Shaping an antibody Fv against a DUF4911 protein

A phenylalanine on one of the target's helices is the landmark of this site, with loops from both antibody chains gathered around it. The target is a DUF4911 domain-containing protein from Desulfobacterales. Every structure here, and every verdict on binding, comes from computation rather than measurement.

Target: MSTRKSYYRINRNQICFVRFILEAYEGIALMRTINAKKGIIEIMTAPGCENDVDEILHSLSQSIKMIPINGEQYNDE

Starting Fv: VH: EVQLVQSGAEVKKPGSSVKVSCKASGGTRKLVFDSWVRQAPGQGLEWMGGYLPVVGLPNYAQKFQGRVTITADESTSTAYMELSSLRSEDTAVYYCARGEYSYFSENSFDSELTDYWGQGTLVTVSS VL: DIQMTQSPSSLSASVGDRVTITCRASQSIYLGTNWYQQKPGKAPKLLIYDTDKLQSGVPSRFSGSGSGTDFTLTISSLQPEDFATYYCQQYYYMPWTFGQGTKLEIK

This is the structural model for those sequences.
Amino acid sequence: MSTRKSYYRINRNQICFVRFILEAYEGIALMRTINAKKGIIEIMTAPGCENDVDEILHSLSQSIKMIPINGEQYNDE
Amino acid sequence: EVQLVQSGAEVKKPGSSVKVSCKASGGTRKLVFDSWVRQAPGQGLEWMGGYLPVVGLPNYAQKFQGRVTITADESTSTAYMELSSLRSEDTAVYYCARGEYSYFSENSFDSELTDYWGQGTLVTVSS
Amino acid sequence: DIQMTQSPSSLSASVGDRVTITCRASQSIYLGTNWYQQKPGKAPKLLIYDTDKLQSGVPSRFSGSGSGTDFTLTISSLQPEDFATYYCQQYYYMPWTFGQGTKLEIK
């Protein structure tokens, strides 16, 4: 199983909260800032943790607007 | 409009603990993050820890890990910071602060931040 | 922890001067910098958030710039009420950290 990469656009001054929450669940996902100015982030989900990460992001999206985006252009980098 | 009112000044002996309260007035349904910041006499600002109420997760600066506990009581809109094993170096003004993040507009991914600070609580640790 | 190093530590300037205070992070914090003003006996006041966004009610003579590790607060025309200590603060990584402060004195 490979690492899942997913991409979101969020408000740039709230990136720290997404990062904080994911780090609290050590080992399930990593976050990378792709474009700080536009608020574009990458979430790399560990294999087997997809359902857990999806539940966390769904809960968080009720307070932080997180818009899924197509990130194929960022994968080649 | 949010106002943060802290509990009054305290004088403590070394080895004891102190619990400072911070009551928020003015309701909000916005995303908030609460911080506790202290300032020793004549010194700079020092972040002690923070709290994200939407998920109930505290974060503590490493210097205070093991001595600080940050909690909240939603029913009274009151946050608490407790610092244990007090030393004379803990003499400082302790502030609570709240950052409120408004929802972005449908045409923008920028968010607005409004910052509120309590009046400060002087804690003096002396023998 | 991210170290935030401010310079200068103190500064004297005259009314009408352009003042620049800098802050350097020990590693990239992207755009995750706030600036605060604190007057003696008062709680800090947020001036600039998210590197370059002016807080509501703050005079337009205050501005912020930077990215990555290097950040600047500028006061374009110093006023007597700007006598204060200024702090940068990073919020990208937890724990959040403040710079040491810059005391601005008006001649």
């Amino acid at each position: 199983m490979s690492t899942r990469k997913s991409y979101y656009r969020i408000n740039r001054n709230q990136i720290c909260f997404v990062r904080f929450i994911l780090e609290a669940y050590e080992g399930i996902a990593l976050m990378r800032t792709i474009n700080a100015k536009k608020g574009i982030i990458e979430i790399m989900t560990a294999p087997g943790c997809e359902n857990d990460v999806d539940e966390i992001l769904h809960s968080l999206s009720q307070s932080i607007k997180m818009i899924p985006i197509n990130g194929e252009q960022y994968n080649d980098e | 409009e949010v106002q943060l009112v802290q509990s009054g000044a305290e004088v403590k002996k070394p080895g004891s603990s102190v619990k400072v309260s911070c009551k928020a007035s003015g309701g909000t349904r916005k995303l908030v993050f609460d911080s506790w910041v202290r300032q020793a006499p004549g010194q700079g600002l020092e972040w002690m820890g923070g709290y994200l109420p939407v998920v109930g997760l505290p974060n503590y600066a490493q210097k205070f890990q093991g001595r600080v506990t940050i909690t909240a009581d939603e029913s009274t809109s009151t946050a608490y910071m407790e610092l244990s094993s007090l030393r004379s170096e803990d003499t400082a003004v302790y502030y609570c602060a709240r950052g409120e993040y408004s929802y972005f507009s449908e045409n923008s991914f920028d968010s607005e931040l409004t910052d509120y600070w309590g009046q400060g609580t002087l804690v003096t640790v002396s023998s | 922890d991210i170290q935030m190093t401010q310079s200068p530590s103190s500064l004297s300037a005259s009314v009408g001067d352009r003042v620049t205070i800098t802050c350097r992070a020990s590693q990239s914090i992207y755009l995750g910098t706030n600036w605060y003003q604190q007057k003696p006996g008062k709680a800090p006041k947020l001036l600039i958030y998210d590197t370059d966004k002016l807080q509501s009610g703050v005079p337009s003579r205050f501005s912020g710039s930077g990215s990555g590790t290097d950040f600047t607060l500028t006061i374009s025309s110093l006023q007597p009420e700007d006598f204060a200590t200024y702090y940068c603060q990073q919020y990208y990584y937890m724990p959040w950290t403040f710079g040491q402060g810059t005391k601005l004195e008006i001649k």

The prefixes H: and L: mark the binder's heavy and light chains, and unprefixed residues, like that landmark Phe17, are the target's. Numbering is sequential along each chain. Each candidate is built on the baseline, the best design so far.

Q: In CDR-H2, H:Leu52 rests on Phe17, Phe20 and Ile21, and H:Val55 on Ile21. H:Ser102 has no steady partner, while L:Tyr92 meets Ile15 and Arg19 and hydrogen-bonds to Thr33. Can a candidate with H:L52W, H:V55L, H:S102E and L:Y92I out-bind the baseline?

A: No, it is predicted to fall far short, and has no reliable placement. Larger side chains may crowd the helix, and isoleucine cannot make tyrosine's hydrogen bond.

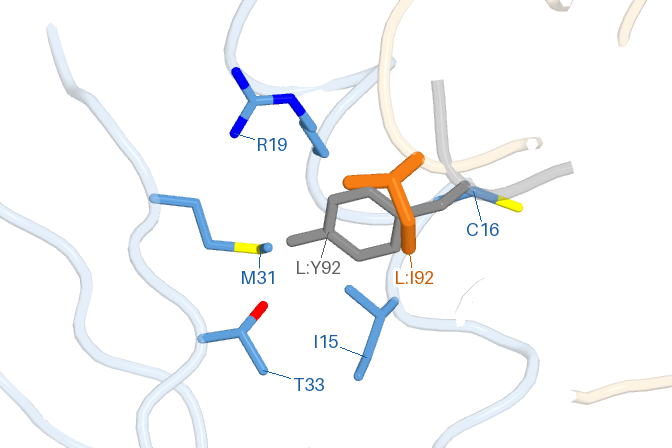
L:Y92I near Ile15, Arg19 and Thr33, with the old side chain gray, the new one orange and the target's residues blue. These views use one predicted model apiece and draw its polar contacts as dashes; the text goes by what most predictions agree on, which may be fewer bonds.

Q: H:Asn59 touches Phe20, and L:Tyr91 in CDR-L3 lies against Asn13 and Cys16. What do H:N59S and L:Y91R do to binding?

A: They sharply erode predicted binding and leave the pose uncertain. Perhaps arginine's charge is unwelcome between Arg12 and Arg19.

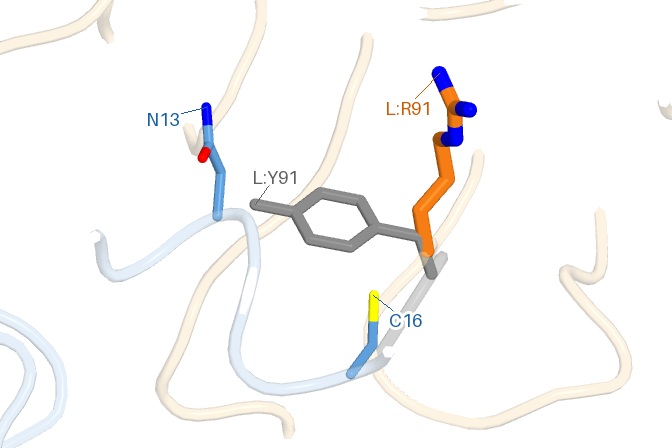
L:Y91R near Asn13 and Cys16, overlaid on the baseline's pose.

Q: H:Val54 and H:Pro58 only graze Ser63 and Phe20, respectively. H:Phe109 in CDR-H3 covers Arg9, Ile10 and Ile67, and L:Met94 meets Phe17 and Phe20. True or false: H:V54I, H:P58T, H:F109V and L:M94F together would outperform the baseline.

A: True, by prediction, and all four carry forward. H:Ile54 settles on Ser63 and Ile64, L:Phe94 adds Cys16, and H:Thr58 still only brushes Phe20. H:Val109 keeps its predecessor's partners and adds a backbone hydrogen bond to Asn11. Nearby, H:Tyr103 gains a hydrogen bond to Gln14 and H:Ser105 one to Lys65, while H:Ser111 trades its bonds to Asn13 for Asn11 and Gln14. The smaller valine may let the loop sit closer, though no change can be credited alone.

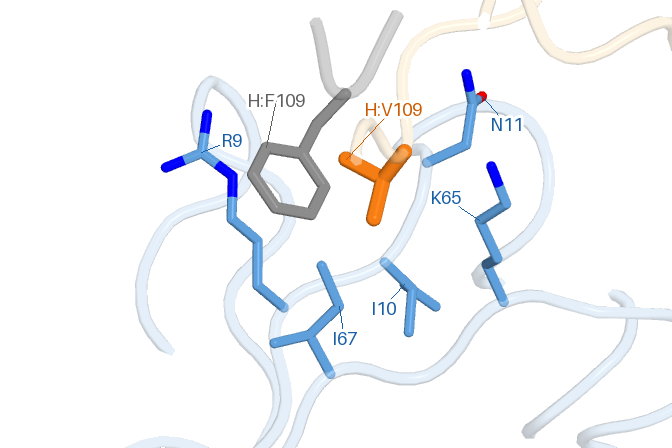
H:F109V among Arg9, Ile10, Asn11 and Ile67.

Q: H:Leu31 in CDR-H1 nestles against Gln14, Phe17 and Ile64, and H:Val109 spans Arg9 to Asn11 and Ile67. Do H:L31H and H:V109A reduce the binder's hold?

A: Yes, the modelled hold is reduced. The histidine merely skims Ser63, the alanine retains only Arg9 and Ile10, and H:Ile54 loses its contacts. Both positions probably need more hydrophobic bulk than these residues offer.

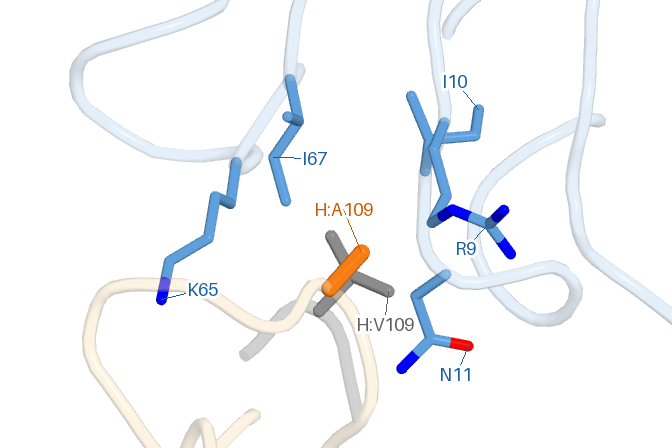
H:V109A near Arg9, Ile10, Asn11 and Ile67.

Q: H:Tyr101 lies across Asn13, Gln14 and Phe17. H:Val109 and H:Ser111 both bond to Asn11, the serine also to Gln14, and L:Tyr91 touches Asn13. With H:Y101I, H:V109F, H:S111A and L:Y91L, is the baseline's binding retained, exceeded or missed?

A: Missed by a wide predicted margin, with no dependable pose. The starting design accommodates H:Phe109, so the lost tyrosine rings and serine hydroxyl are likelier causes.

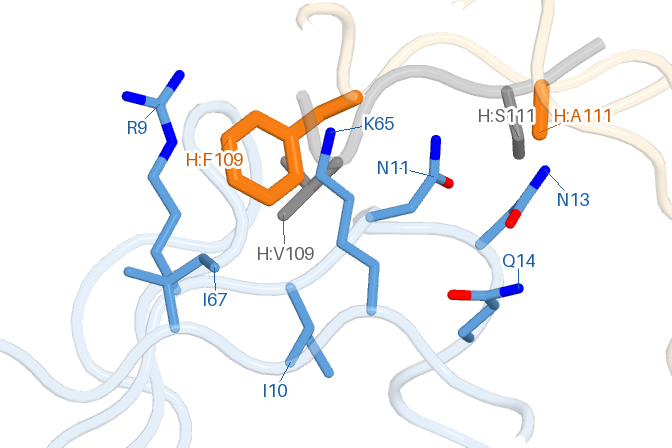
H:V109F and H:S111A near Ile10, Asn11, Gln14 and Ile67.

Q: H:Leu52 contacts Phe17 and Ile21, and H:Asn59 contacts Phe20. H:Tyr103 bonds to Gln14 and the Lys65 backbone, and L:Leu31 in CDR-L1 leans on Arg12 and Lys37. Is the set H:L52M, H:N59H, H:Y103I and L:L31P an upgrade?

A: No, it is a steep computed downgrade, and its position is unresolved. Isoleucine has no hydroxyl to offer, and proline might distort CDR-L1.

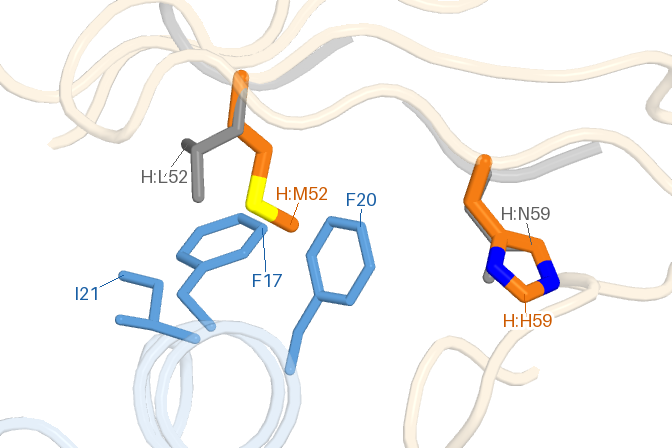
H:L52M and H:N59H near Phe17, Phe20 and Ile21, overlaid on the baseline's pose.

Q: H:Leu31 and H:Tyr103 both reach Gln14, H:Leu113 brushes Asn13, and L:Tyr92 hydrogen-bonds to Arg19 and Thr33. Can H:L31D, H:Y103D, H:L113I and L:Y92Q beat the baseline?

A: No, the candidate is expected to trail badly, and finds no convincing placement. Aspartate at H:31 would bring charge against Phe17 and Ile64, a plausible cost alongside the loss of both tyrosines.

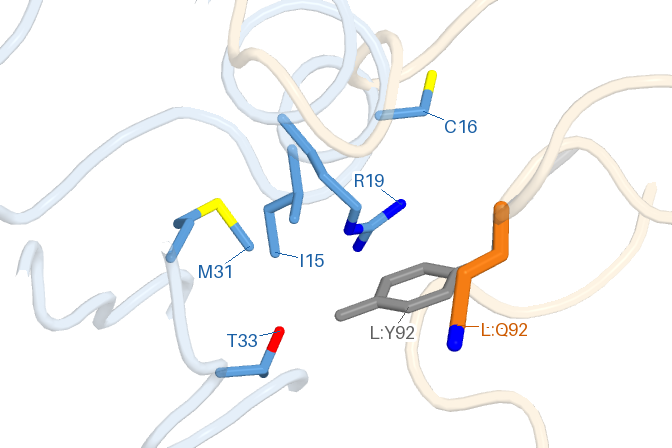
L:Y92Q near Ile15, Arg19 and Thr33, overlaid on the baseline's pose.

Q: H:Phe33 touches Phe17, and L:Phe94 touches Cys16, Phe17 and Phe20. How do H:F33L and L:F94W alter binding?

A: They weaken it in the prediction. Yet both keep their partners, and the tryptophan adds a hydrogen bond to the Cys16 backbone. The contacts do not explain this result.

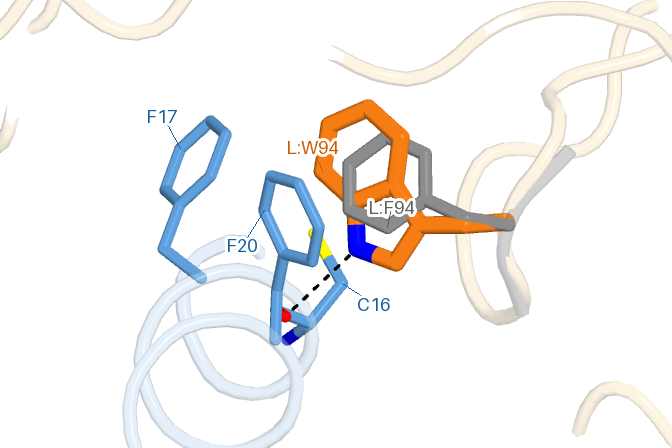
L:F94W beside Cys16, Phe17 and Phe20.

Q: H:Leu31 meets Gln14, Phe17 and Ile64, and H:Leu57 meets Phe20, Ile21 and Ala24. H:Ser111 bonds to Asn11 and Gln14, and L:Asp50 in CDR-L2 forms a salt bridge with Arg12. True or false: H:L31F, H:L57F, H:S111A and L:D50Y would improve on the baseline.

A: False, they are predicted to underperform heavily. H:Phe31 shifts to Phe17 and Ser63, H:Phe57 keeps only Ala24, and H:Ala111 bonds to Asn13 through its backbone instead. L:Tyr50 reaches Ile15 and Cys16 and bonds to the Arg12 backbone, but the salt bridge is gone. The new contacts seemingly cannot repay the lost charge pairing and helix coverage.

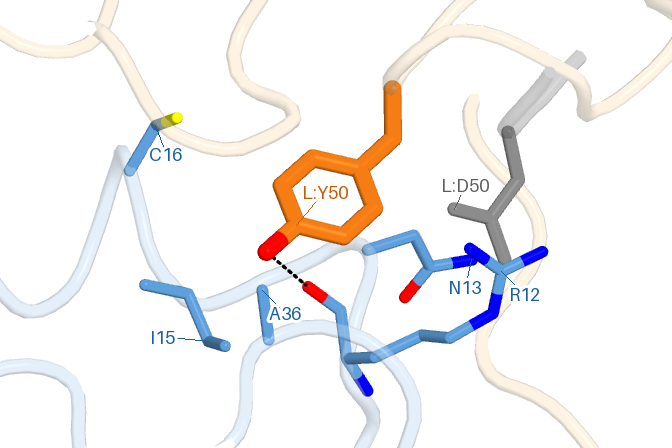
L:D50Y near Arg12, Asn13, Ile15 and Cys16.

Q: H:Phe33 sits against Phe17, and H:Ser111 bonds to Asn11 and Gln14. Do H:F33G and H:S111R loosen the hold?

A: Yes, greatly, according to the model, which cannot place the binder with confidence. Glycine probably leaves a gap beside Phe17, and arginine may not fit where serine does.

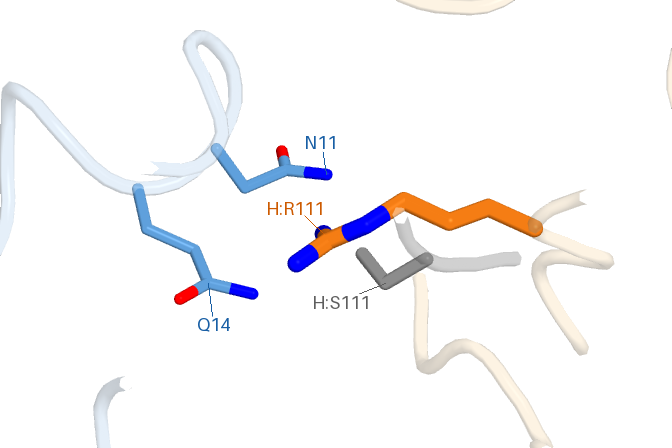
H:S111R near Asn11 and Gln14, overlaid on the baseline's pose.

Q: L:Tyr30 touches Ala36, and L:Leu31 touches Arg12 and Lys37. With L:Y30D and L:L31Y, does binding match, exceed or fall below the baseline's?

A: It is predicted to exceed it, and this pair joins the baseline. L:Asp30 keeps Ala36, L:Tyr31 spans Arg12, Ala36 and Lys37, and H:Val109 now reaches Lys65. A flat ring may suit these long basic side chains, and the acid may complement their charge, but the two effects are not separated.

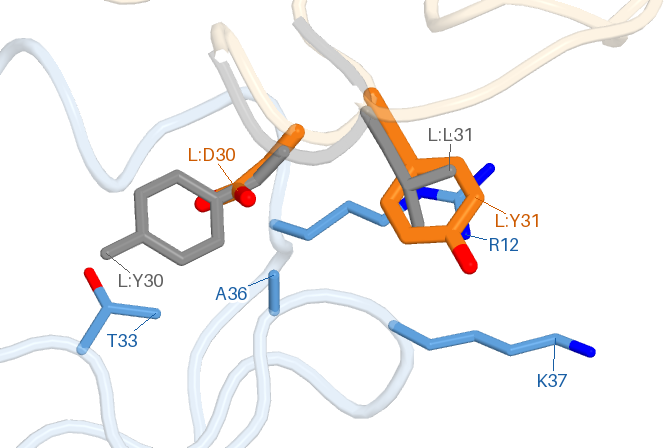
L:L31Y and L:Y30D near Arg12, Ala36 and Lys37.

Q: H:Tyr103 bonds to Gln14 and Lys65, and the H:Ser105 backbone to Lys65. L:Tyr31 covers Arg12, Ala36 and Lys37, and L:Phe94 covers Cys16, Phe17 and Phe20. Do H:Y103F, H:S105D, L:Y31E and L:F94M make an upgrade?

A: No, a large predicted downgrade. H:Phe103 still touches Lys65, but the hydrogen bonds from H:103 and H:105 vanish. L:Met94 gives up Cys16, and L:Glu31 loses Ala36 while forming a salt bridge with Arg12. That bridge apparently cannot offset the losses.

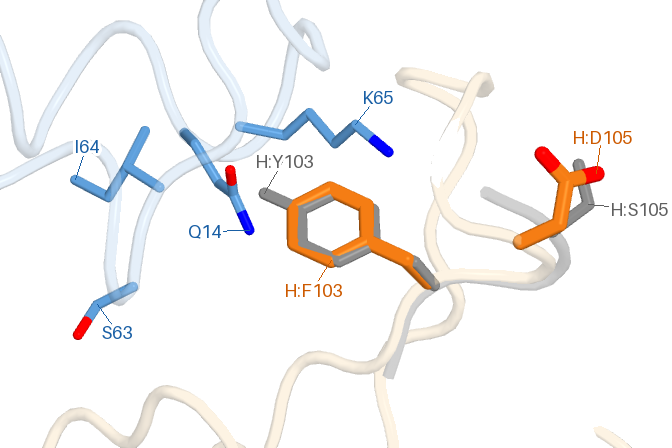
H:Y103F and H:S105D near Gln14 and Lys65.

Q: H:Asn59 meets Phe20, H:Ser111 bonds to Asn11 and Gln14, L:Tyr31 lies along Arg12 and Lys37, and L:Tyr92 bonds to Arg19 and Thr33. Can H:N59R, H:S111Y, L:Y31Q and L:Y92N together out-bind the baseline?

A: No, they fall far short in the prediction, without a trustworthy pose. Amides likely cannot replace the rings' broad surfaces, and tyrosine may crowd the serine's spot.

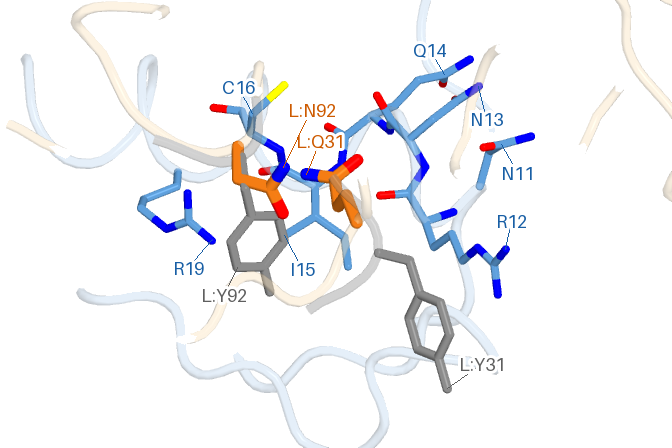
L:Y31Q and L:Y92N near Arg12, Ile15 and Arg19, overlaid on the baseline's pose.

Q: H:Leu31 rests on Gln14, Phe17 and Ile64, the H:Glu106 backbone bonds to Lys65, H:Asp110 skims Asn11, and L:Tyr31 covers Arg12, Ala36 and Lys37. What do H:L31I, H:E106Y, H:D110Y and L:Y31D do to binding?

A: They erode computed binding severely, and no clear pose emerges. Losing the L:31 ring could matter, as could removing acids from CDR-H3 near Arg9 and Lys65.

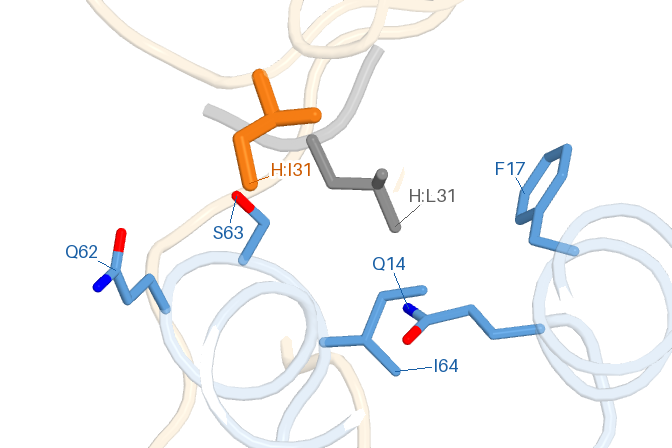
H:L31I near Gln14, Phe17 and Ile64, overlaid on the baseline's pose.

Q: H:Tyr101 spans Asn13, Gln14 and Phe17, while L:Tyr92 touches Ile15 and bonds to Arg19 and Thr33. True or false: H:Y101L with L:Y92E would outperform the baseline.

A: False, the candidate is expected to do far worse, and its placement is doubtful. Glutamate could in principle pair with Arg19, but one or both rings seem to matter more.

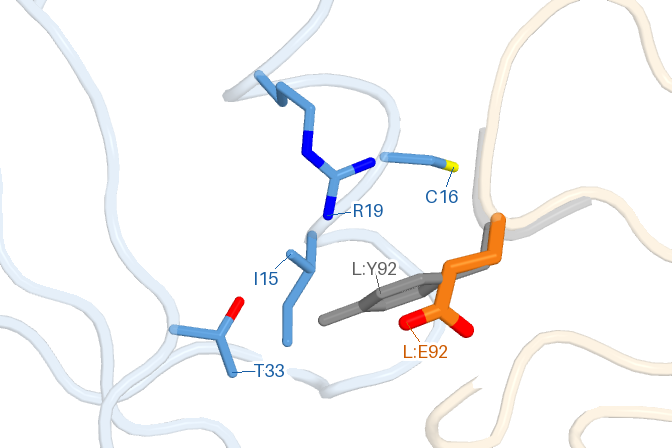
L:Y92E near Ile15, Arg19 and Thr33, overlaid on the baseline's pose.

The best design overall carries H:V54I, H:P58T, H:F109V, L:Y30D, L:L31Y and L:M94F. It is predicted to bind far better than the start, with a confidently modelled interface.

Final Fv: VH: EVQLVQSGAEVKKPGSSVKVSCKASGGTRKLVFDSWVRQAPGQGLEWMGGYLPIVGLTNYAQKFQGRVTITADESTSTAYMELSSLRSEDTAVYYCARGEYSYFSENSVDSELTDYWGQGTLVTVSS VL: DIQMTQSPSSLSASVGDRVTITCRASQSIDYGTNWYQQKPGKAPKLLIYDTDKLQSGVPSRFSGSGSGTDFTLTISSLQPEDFATYYCQQYYYFPWTFGQGTKLEIK

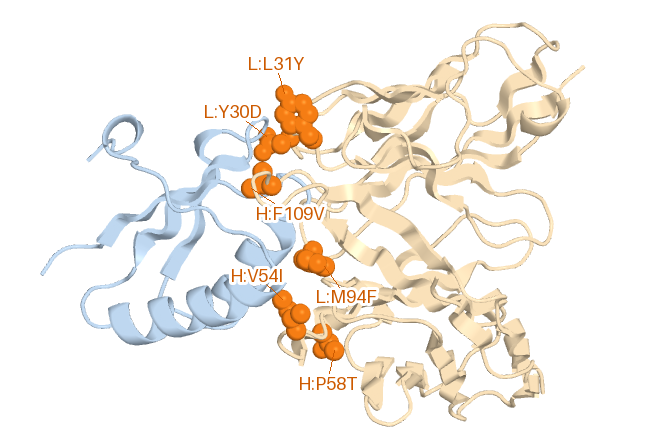
The whole final complex, with the target pale blue, the binder pale orange and side chains that differ from the start as orange spheres.

What does this target want? Around Phe17, Phe20, Ile21 and Ile64, the predictions favor a close-fitting hydrophobic surface: leucines at H:31, H:52 and H:57, isoleucine at H:54, phenylalanines at H:33 and L:94, and tyrosine at H:101. Along Asn11, Gln14 and Lys65, they favor hydrogen bonds from H:Tyr103, H:Ser111 and the CDR-H3 backbone, with a compact valine at H:109. On the light chain, they favor aspartates at L:50 and L:52 paired with Arg12, and tyrosines at L:31, L:91 and L:92.

They disfavor trading those tyrosines for aliphatic, amide or charged residues, enlarging the leucines or H:Ser111, and giving up the L:Asp50 salt bridge. Since every candidate combines changes, these preferences remain inferences about individual positions.